# Redesigning a nanobody against a Nitriliruptoria general stress protein

The target, a general stress protein from Nitriliruptoria: MSDDARTLDEVLEGERIAMLVTPDQRARPMAILDHEGVRLWFLTNRGAEWVDELATPTPMTVAISDPQDATFVSLTGTARTSSDRALIGRLWSPSLEAWFDGPDDPDVVALEVEVIEGEYWDGPGTGVGRTLRGLAGALTGEGRRTMGEQGDVTT

The starting nanobody, numbered sequentially along the chain: QVQLVESGGGSVQAGGSLRLSCAASGNISDISMGGWFRQGPGKEREGVASITTRKGVTYYTDSVKGRFTISQDNAKNTIYLQMNSLKPEDTAMYFCAGSEFFIPDWEEVELYSYWGRGTQVTVSS

The two are predicted to dock like this:
Amino acid sequence: MSDDARTLDEVLEGERIAMLVTPDQRARPMAILDHEGVRLWFLTNRGAEWVDELATPTPMTVAISDPQDATFVSLTGTARTSSDRALIGRLWSPSLEAWFDGPDDPDVVALEVEVIEGEYWDGPGTGVGRTLRGLAGALTGEGRRTMGEQGDVTT
Amino acid sequence: QVQLVESGGGSVQAGGSLRLSCAASGNISDISMGGWFRQGPGKEREGVASITTRKGVTYYTDSVKGRFTISQDNAKNTIYLQMNSLKPEDTAMYFCAGSEFFIPDWEEVELYSYWGRGTQVTVSS
């Protein structure tokens, strides 16, 4: 027994790809371009219908399944799109030139997910998720045991 | 939703050619990259070629470079795979795939959200 619960940044180390689940229950793979604190960032195409139709902010589930590293993550939070060119420039990679004319291309937008609750599994099948350290849900342990919800009672 | 339908498979002698087609329908504006994958007997599904729908940038696995050409006709919402100089090792079920996202690794199967049912290509000696 050790209180070595991990932060979001620690759990995401080495993870390249997440499944993003929108309120319509569709899941889409996206490259994780950066993460810091409770936030993840992605770049996407505003010209896609699913992006154009997003409410901002919108509820979003982010899931990671990495069986090679035995790491599985479930995150609940909210997503926002942003056309902030400084942000997009910091996330930019030359490999994206296969799809866009550069970080100033009006069709490229950032998608920022702010995580509210999260669980992870990083060992041989215990069947019990561990709560990420440093999220609000971790401070109300009885309300969050892998099944309980408290994040939707705030307003 | 996007639906993908492959056609053009069949049997051919080594050295021959086939052209595969993949017709897309539905929310096609959601597709950022189309591709062809194949699965041979006793093998895992592998990437063959991909094309970005917006700019037409192409990628190929090494074993097909110079022999296969991926192309698109956006007016018909169709991508093609022209396969020349076919070899017995090209025998496989060929799948069309589509992705809604920017994929740094064009050959990663998990990054493609839409799949056709496949078309068989058989190359005999």
């Amino acid at each position: 027994m050790s209180d070595d619960a991990r932060t979001l940044d620690e759990v995401l180390e080495g993870e390249r790809i997440a499944m993003l689940v929108t309120p319509d229950q569709r899941a889409r793979p996206m490259a994780i371009l950066d993460h810091e604190g409770v936030r993840l960032w992605f770049l996407t195409n505003r010209g896609a219908e699913w992006v154009d139709e997003l409410a901002t902010p919108t509820p979003m589930t982010v899931a990671i399944s990495d069986p090679q590293d035995a790491t599985f993550v479930s995150l609940t939070g909210t997503a926002r799109t942003s056309s902030d060119r400084a942000l997009i420039g910091r996330l930019w990679s030359p490999s994206l030139e296969a799809w866009f004319d550069g970080p100033d291309d009006p069709d490229v937008v950032a998608l920022e997910v702010e995580v509210i609750e999260g669980e992870y599994w990083d060992g041989p099948g215990t069947g019990v998720g561990r709560t990420l350290r440093g999220l609000a849900g971790a401070l109300t342990g009885e309300g969050r045991r892998t099944m309980g919800e408290q994040g939707d009672v705030t307003t | 939703q996007v639906q993908l339908v492959e056609s053009g498979g069949g049997s051919v002698q080594a050295g021959g050619s086939l052209r595969l087609s993949c017709a897309a329908s539905g929310n096609i504006s959601d597709i950022s990259m189309g591709g062809w994958f194949r699965q041979g007997p006793g093998k895992e599904r592998e990437g063959v070629a991909s094309i970005t729908t917006r700019k037409g940038v192409t990628y190929y696995t090494d074993s097909v470079k110079g022999r296969f050409t991926i192309s698109q006709d956006n007016a018909k919402n169709t991508i093609y795979l022209q396969m020349n100089s076919l070899k017995p090792e090209d025998t496989a079920m060929y799948f069309c795939a589509g992705s809604e996202f920017f994929i740094p690794d064009w050959e990663e199967v998990e990054l493609y959200s839409y799949w056709g049912r496949g078309t068989q290509v058989t190359v005999s000696s």

Every structure and every effect on binding described here comes from computation, not experiment.

## Round 1

If we introduce D30N, F102W and L111H, we see looser predicted binding. In the parent, D30 in CDR1 hydrogen-bonds to the backbone of target E49. In CDR3, F102 nestles among target T44, N45, W99 and F100, and L111 rests against target I17. The mutant cannot be placed reliably, so we cannot tell which change matters.

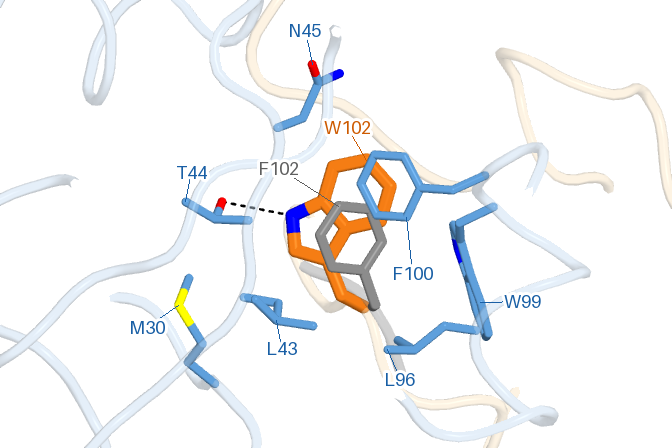
F102W near target T44, N45, W99 and F100, with the old side chain gray, the new one orange and the target's residues blue. In every panel, a dashed line is a polar contact in that particular model; the discussion ignores those that don't recur across predictions.

## Round 2

For I31L, I103S and D105L together, the prediction is favorable. Binder position 31 makes no lasting contact either way, and 103 still only grazes target W99. The nanobody's D105L gives up a salt bridge to target R16, while its F101 gains contact with target A31. These contacts do not really explain the gain, but all three mutations go into the new parent.

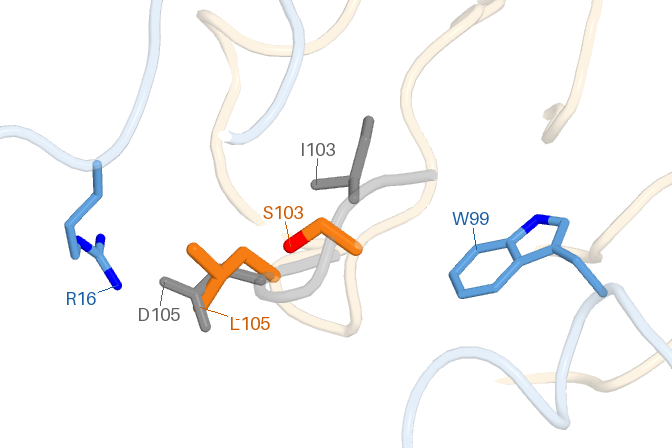
I103S and D105L with target R16 and W99.

## Round 3

With D30N, T52Q and F102L in place, predicted binding is far weaker than for the parent. T52, in CDR2, normally hydrogen-bonds to the backbone of target A98 and lies against A98 and W99. A longer glutamine may not fit there, but the anchors at binder positions 30 and 102 change too, and no dependable complex emerges.

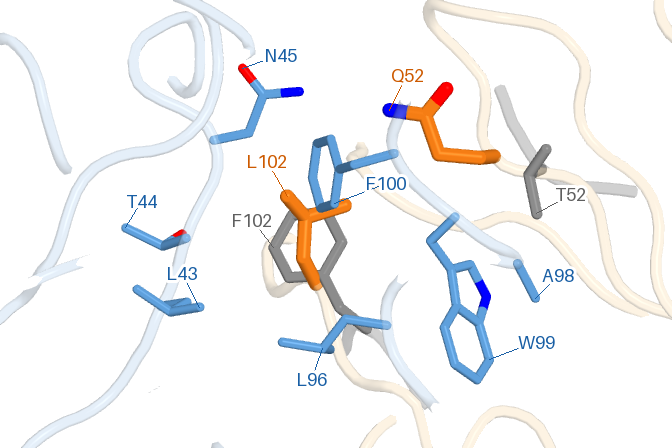
F102L and T52Q with target T44, N45, A98, W99 and F100.

## Round 4

S32N, F102V and V109P are expected to make the nanobody stick less tightly. Binder N32 keeps the backbone hydrogen bond to target W99 and adds one to N45, while the smaller V102 loses touch with target T44 and N45. Position 109 stays clear of the target. Nearby, binder S29 and D30 lose hydrogen bonds to the backbone of target E49 and W50, respectively.

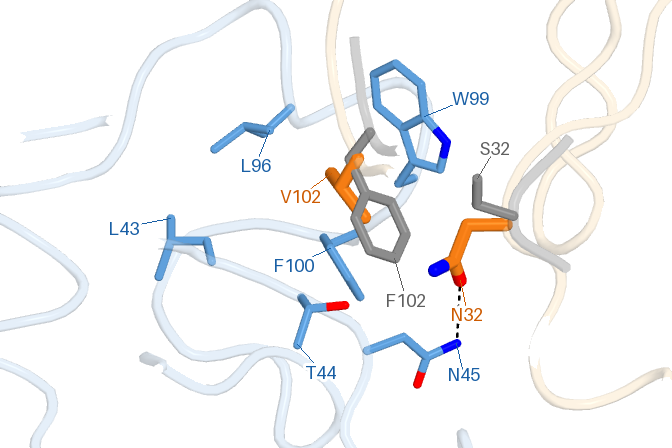
F102V and S32N with target T44, N45, L96, W99 and F100.

## Round 5

Introduce D30S, V57I and F101Y, and modelled binding becomes much looser. The parent's V57 leans on target A98, and its F101 lies across target I17, P29, M30 and A31. That largely nonpolar patch may have no room for an added hydroxyl, though without a trustworthy structure this is conjecture.

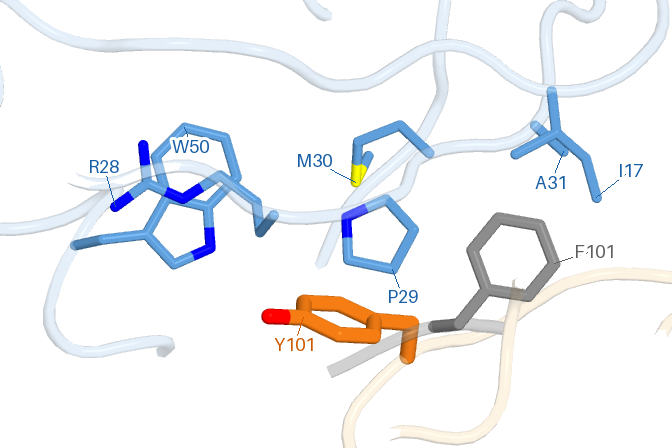
F101Y with target I17, P29, M30 and A31.

## Round 6

K55G, F102W and E110L come out strongly unfavorable in the prediction. The parent's K55 hydrogen-bonds to the backbone of target E97, runs along A98, W99 and F100, and pairs with D101. Glycine has no side chain for such work. However, F102W again enlarges a buried ring, and the mutant's position is too uncertain to separate the effects. Binder E110 has no persistent contact to lose.

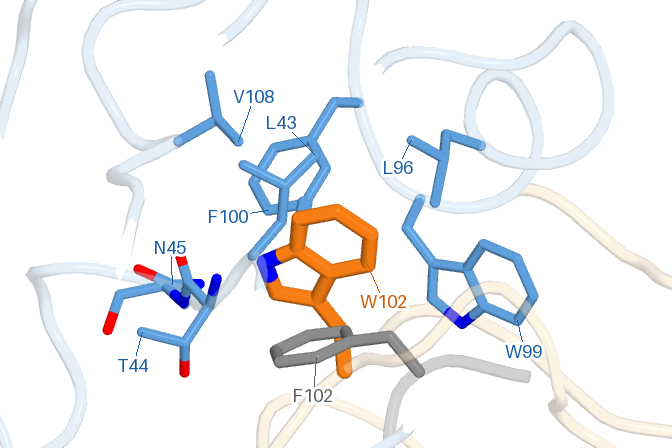
F102W with target L43, T44, N45, W99 and F100.

## Round 7

With S113A alone, computed binding is weaker than for the parent. Serine and alanine at this CDR3 position both just brush target P29, so the contacts do not account for the loss.

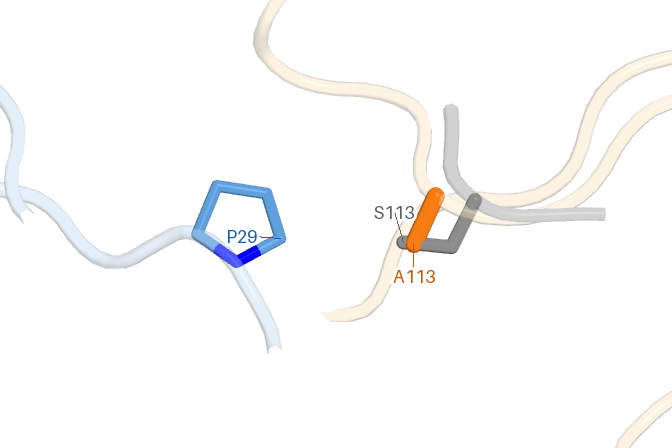
S113A beside target P29.

## Round 8

Put simply, N27K, V57R and L111V are predicted to make this binder stick far less tightly. They replace a hydrogen-bond partner of target E49, put a long, charged side chain where valine meets target A98, and shorten a residue near target I17 and P29. The modelling settles on no clear arrangement, leaving the cause open.

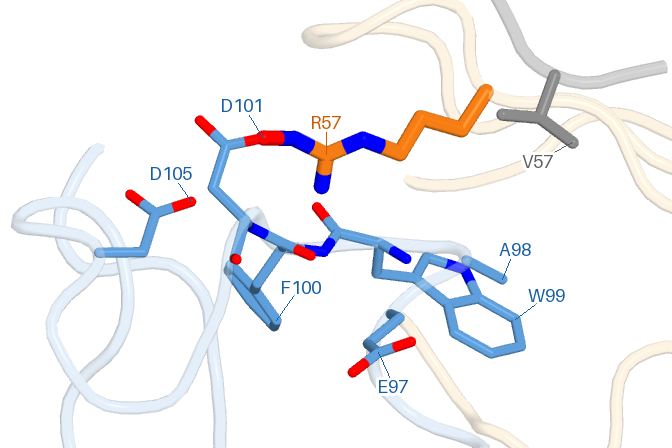
V57R with target E97, A98, W99 and D101.

## Round 9

If we introduce F102V by itself, predicted binding loosens greatly. Valine still reaches target W99 and F100, but no longer T44, N45 or L96. Binder S29 and D30 also lose backbone hydrogen bonds to the target, as in round 4. In this parent, the ring seems to help seat CDR1 as well as fill its own pocket.

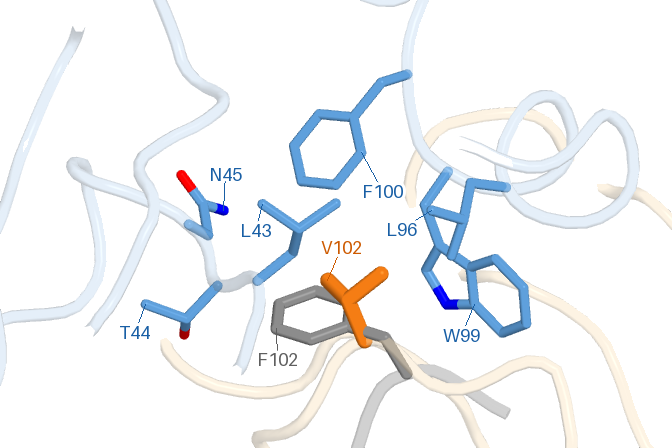
F102V with target T44, N45, L96, W99 and F100.

## Round 10

The forecast for S29I, K55R and L111Y is strongly unfavorable. Binder R55 reproduces the lysine's contacts, which suggests the trouble lies elsewhere. Binder I29 loses the hydrogen bond to the backbone of target E49, and Y111 makes no stable contact. Binder D30, meanwhile, leaves target W50 and sits close to E49, where like charges would repel.

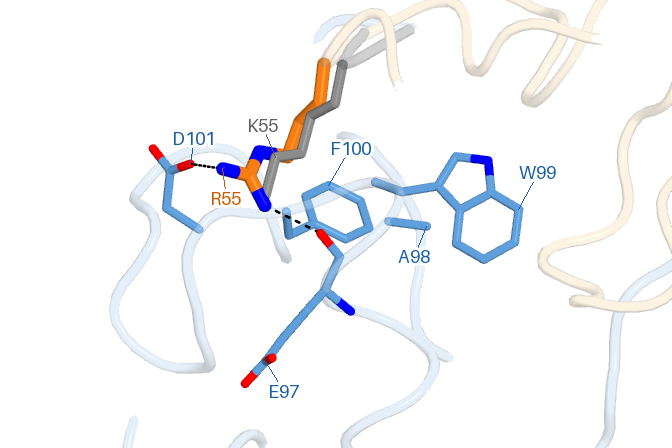
K55R with target E97, A98, W99, F100 and D101.

## Round 11

With F101A in place, predicted binding is stronger than for the parent. Alanine only skims target P29, M30 and W99, but binder L105 now settles against target R16 and I17. Removing the ring plausibly lets CDR3 sit better, and would fit with tyrosine being too bulky here. F101A joins the parent.

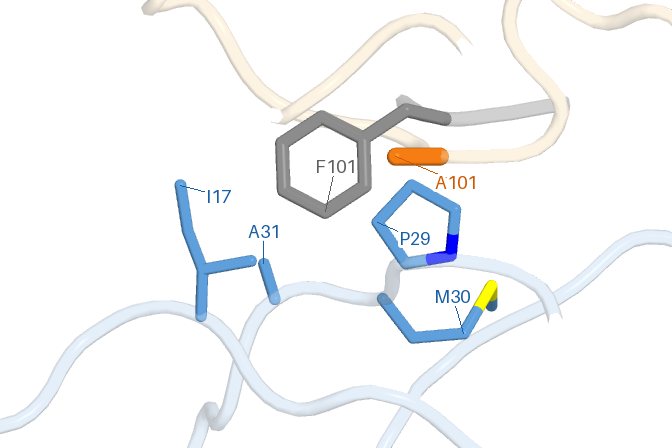
F101A with target I17, P29, M30 and A31.

## Round 12

S32R, R54F and Y59I should, by the calculation, make the nanobody stick much less tightly. Binder R32 bonds to target N45 but loses the backbone link to W99. Binder F54 touches target N45 and F100, yet cannot replace arginine's salt bridges to target D105 and D107 or its hydrogen bond to W99. Binder I59 gains contact with target A98 and W99, but the lost polar interactions probably count for more.

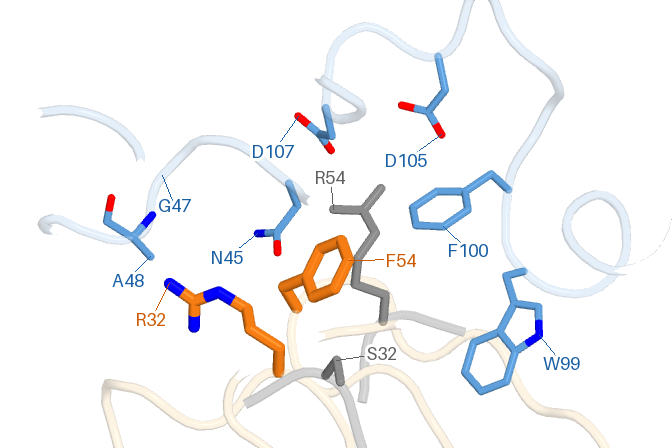
R54F and S32R with target N45, A48, W99, F100, D105 and D107.

## Round 13

Introducing S29T, E100R and S113T gives looser modelled binding. Neither threonine makes firm contact with the target. The likeliest culprit is E100R in CDR3, which replaces the salt-bridge partner of target R28 with another positive charge and leaves that position disengaged.

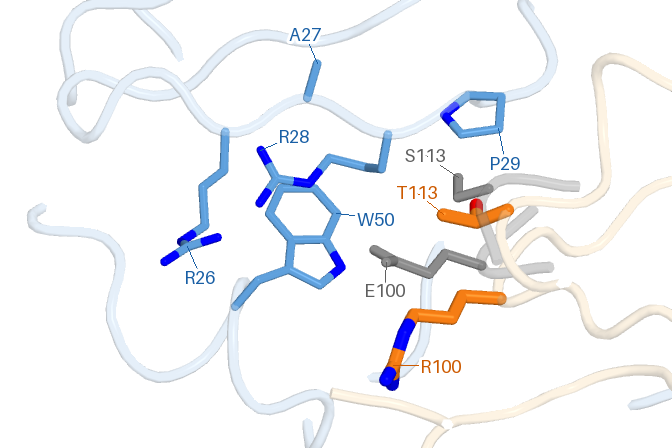
E100R and S113T with target R26, R28 and P29.

## Round 14

F102R, S103D and S113Q are predicted to be very unfavorable. Yet each gains a polar interaction: binder R102 with target T44, D103 with target R16, and Q113 with the backbone of target A27. Burying arginine's charge beside target W99 and F100 may cost more than these return, and binder L105 also slips off target I17.

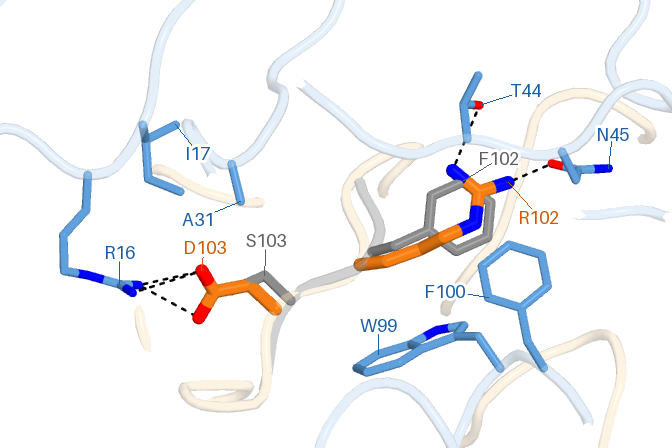
F102R and S103D with target R16, A31, T44, W99 and F100.

## Round 15

With E110A, computed binding is about the same as for the parent. Both side chains sit at the fringe of target I17 and P29, so the charge appears dispensable. The parent keeps E110.

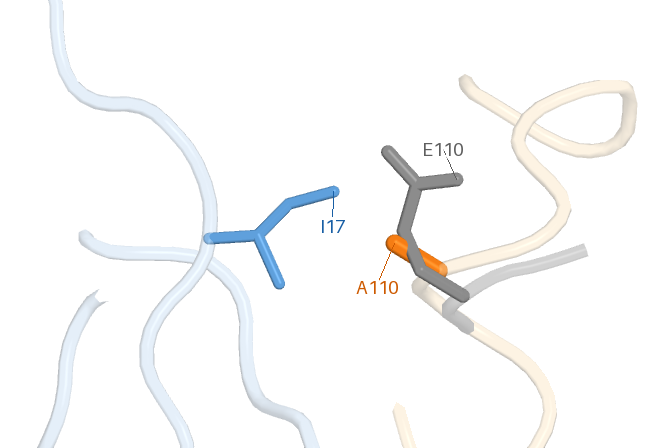
E110A beside target I17.

## Round 16

Together, D30L, F102V and S113A are expected to make this binder stick more tightly. Binder L30 abandons aspartate's salt bridge to target R26 and its backbone hydrogen bonds to E49 and W50. Binder V102 holds target T44, W99 and F100, while A113 closes onto target P29 and A101 onto M30. All three mutations are kept.

F102V and S113A each hurt the prediction alone, so context matters. Perhaps F101A lets a smaller CDR3 sit closer, or D30L changes how CDR1 rests; no variant separates these possibilities.

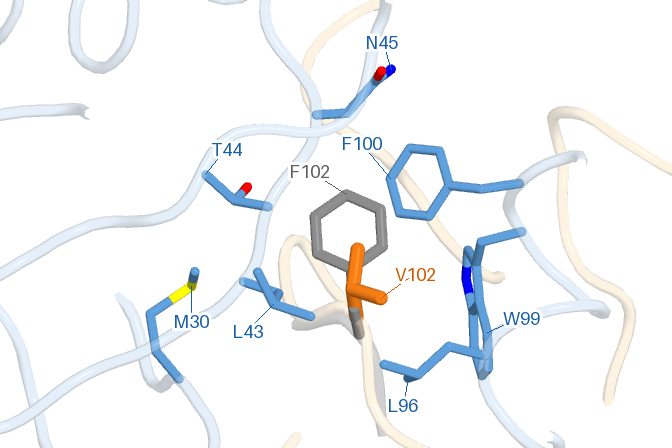
F102V with target M30, T44, N45, W99 and F100.

## Round 17

If we introduce L30F, S32T and L111G, predicted binding loosens. Binder F30 gains contact with target A48 and T32 presses against W99, but the backbone hydrogen bond from position 32 disappears. Binder G111 gives up leucine's hold on target I17. The links from binder R54 to target W99 and from binder E100 to target R28 also go, suggesting a wider shift.

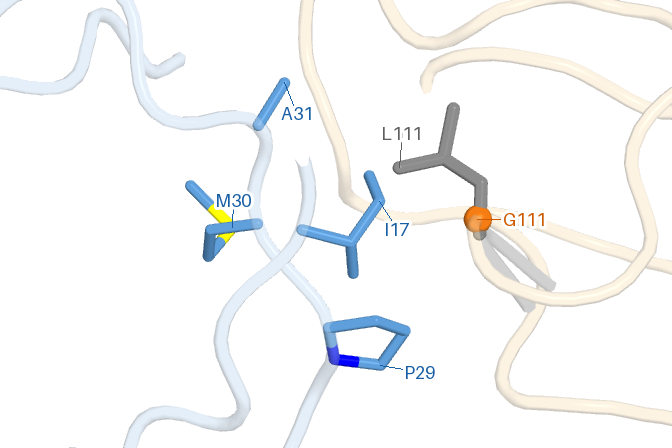
L111G with target I17, P29, M30 and A31.

## What the target asks of a binder

The best design comes from round 16 and carries D30L, I31L, F101A, F102V, I103S, D105L and S113A. Its interface is modelled with confidence, and its predicted binding is far better than at the start.

Its sequence: QVQLVESGGGSVQAGGSLRLSCAASGNISLLSMGGWFRQGPGKEREGVASITTRKGVTYYTDSVKGRFTISQDNAKNTIYLQMNSLKPEDTAMYFCAGSEAVSPLWEEVELYAYWGRGTQVTVSS

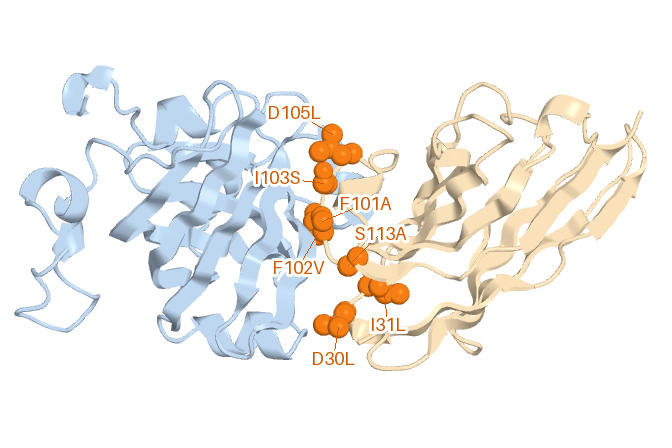
The final complex, with the target pale blue, the nanobody pale orange and side chains that differ from the start as orange spheres.

The predictions favor a grip centered on target A98, W99 and F100. Binder S32 and T52 supply hydrogen bonds from small residues, with M33 and V57 adding nonpolar contact. They also favor complementary charges: binder R54 against target D105 and D107, a long basic residue at 55 against target D101, and binder E100 against target R28. None of these positions was mutated alone, so their roles are inferred.

In CDR3, the models prefer modest nonpolar side chains: A101 at target M30, L105 at R16 and I17, L111 at I17, and A113 at P29. Shrinking binder F101 is the only improvement traced to a single mutation. Position 102 suits a hydrophobe against target W99 and F100, but valine there and alanine at 113 are favored only together, alongside L30 and A101.

The predictions argue against tryptophan or arginine at binder position 102, larger residues at 32, and losing the charge pairs at 54, 55 and 100, although each of these came with other mutations. Extra polar contacts alone do not guarantee tighter predicted binding.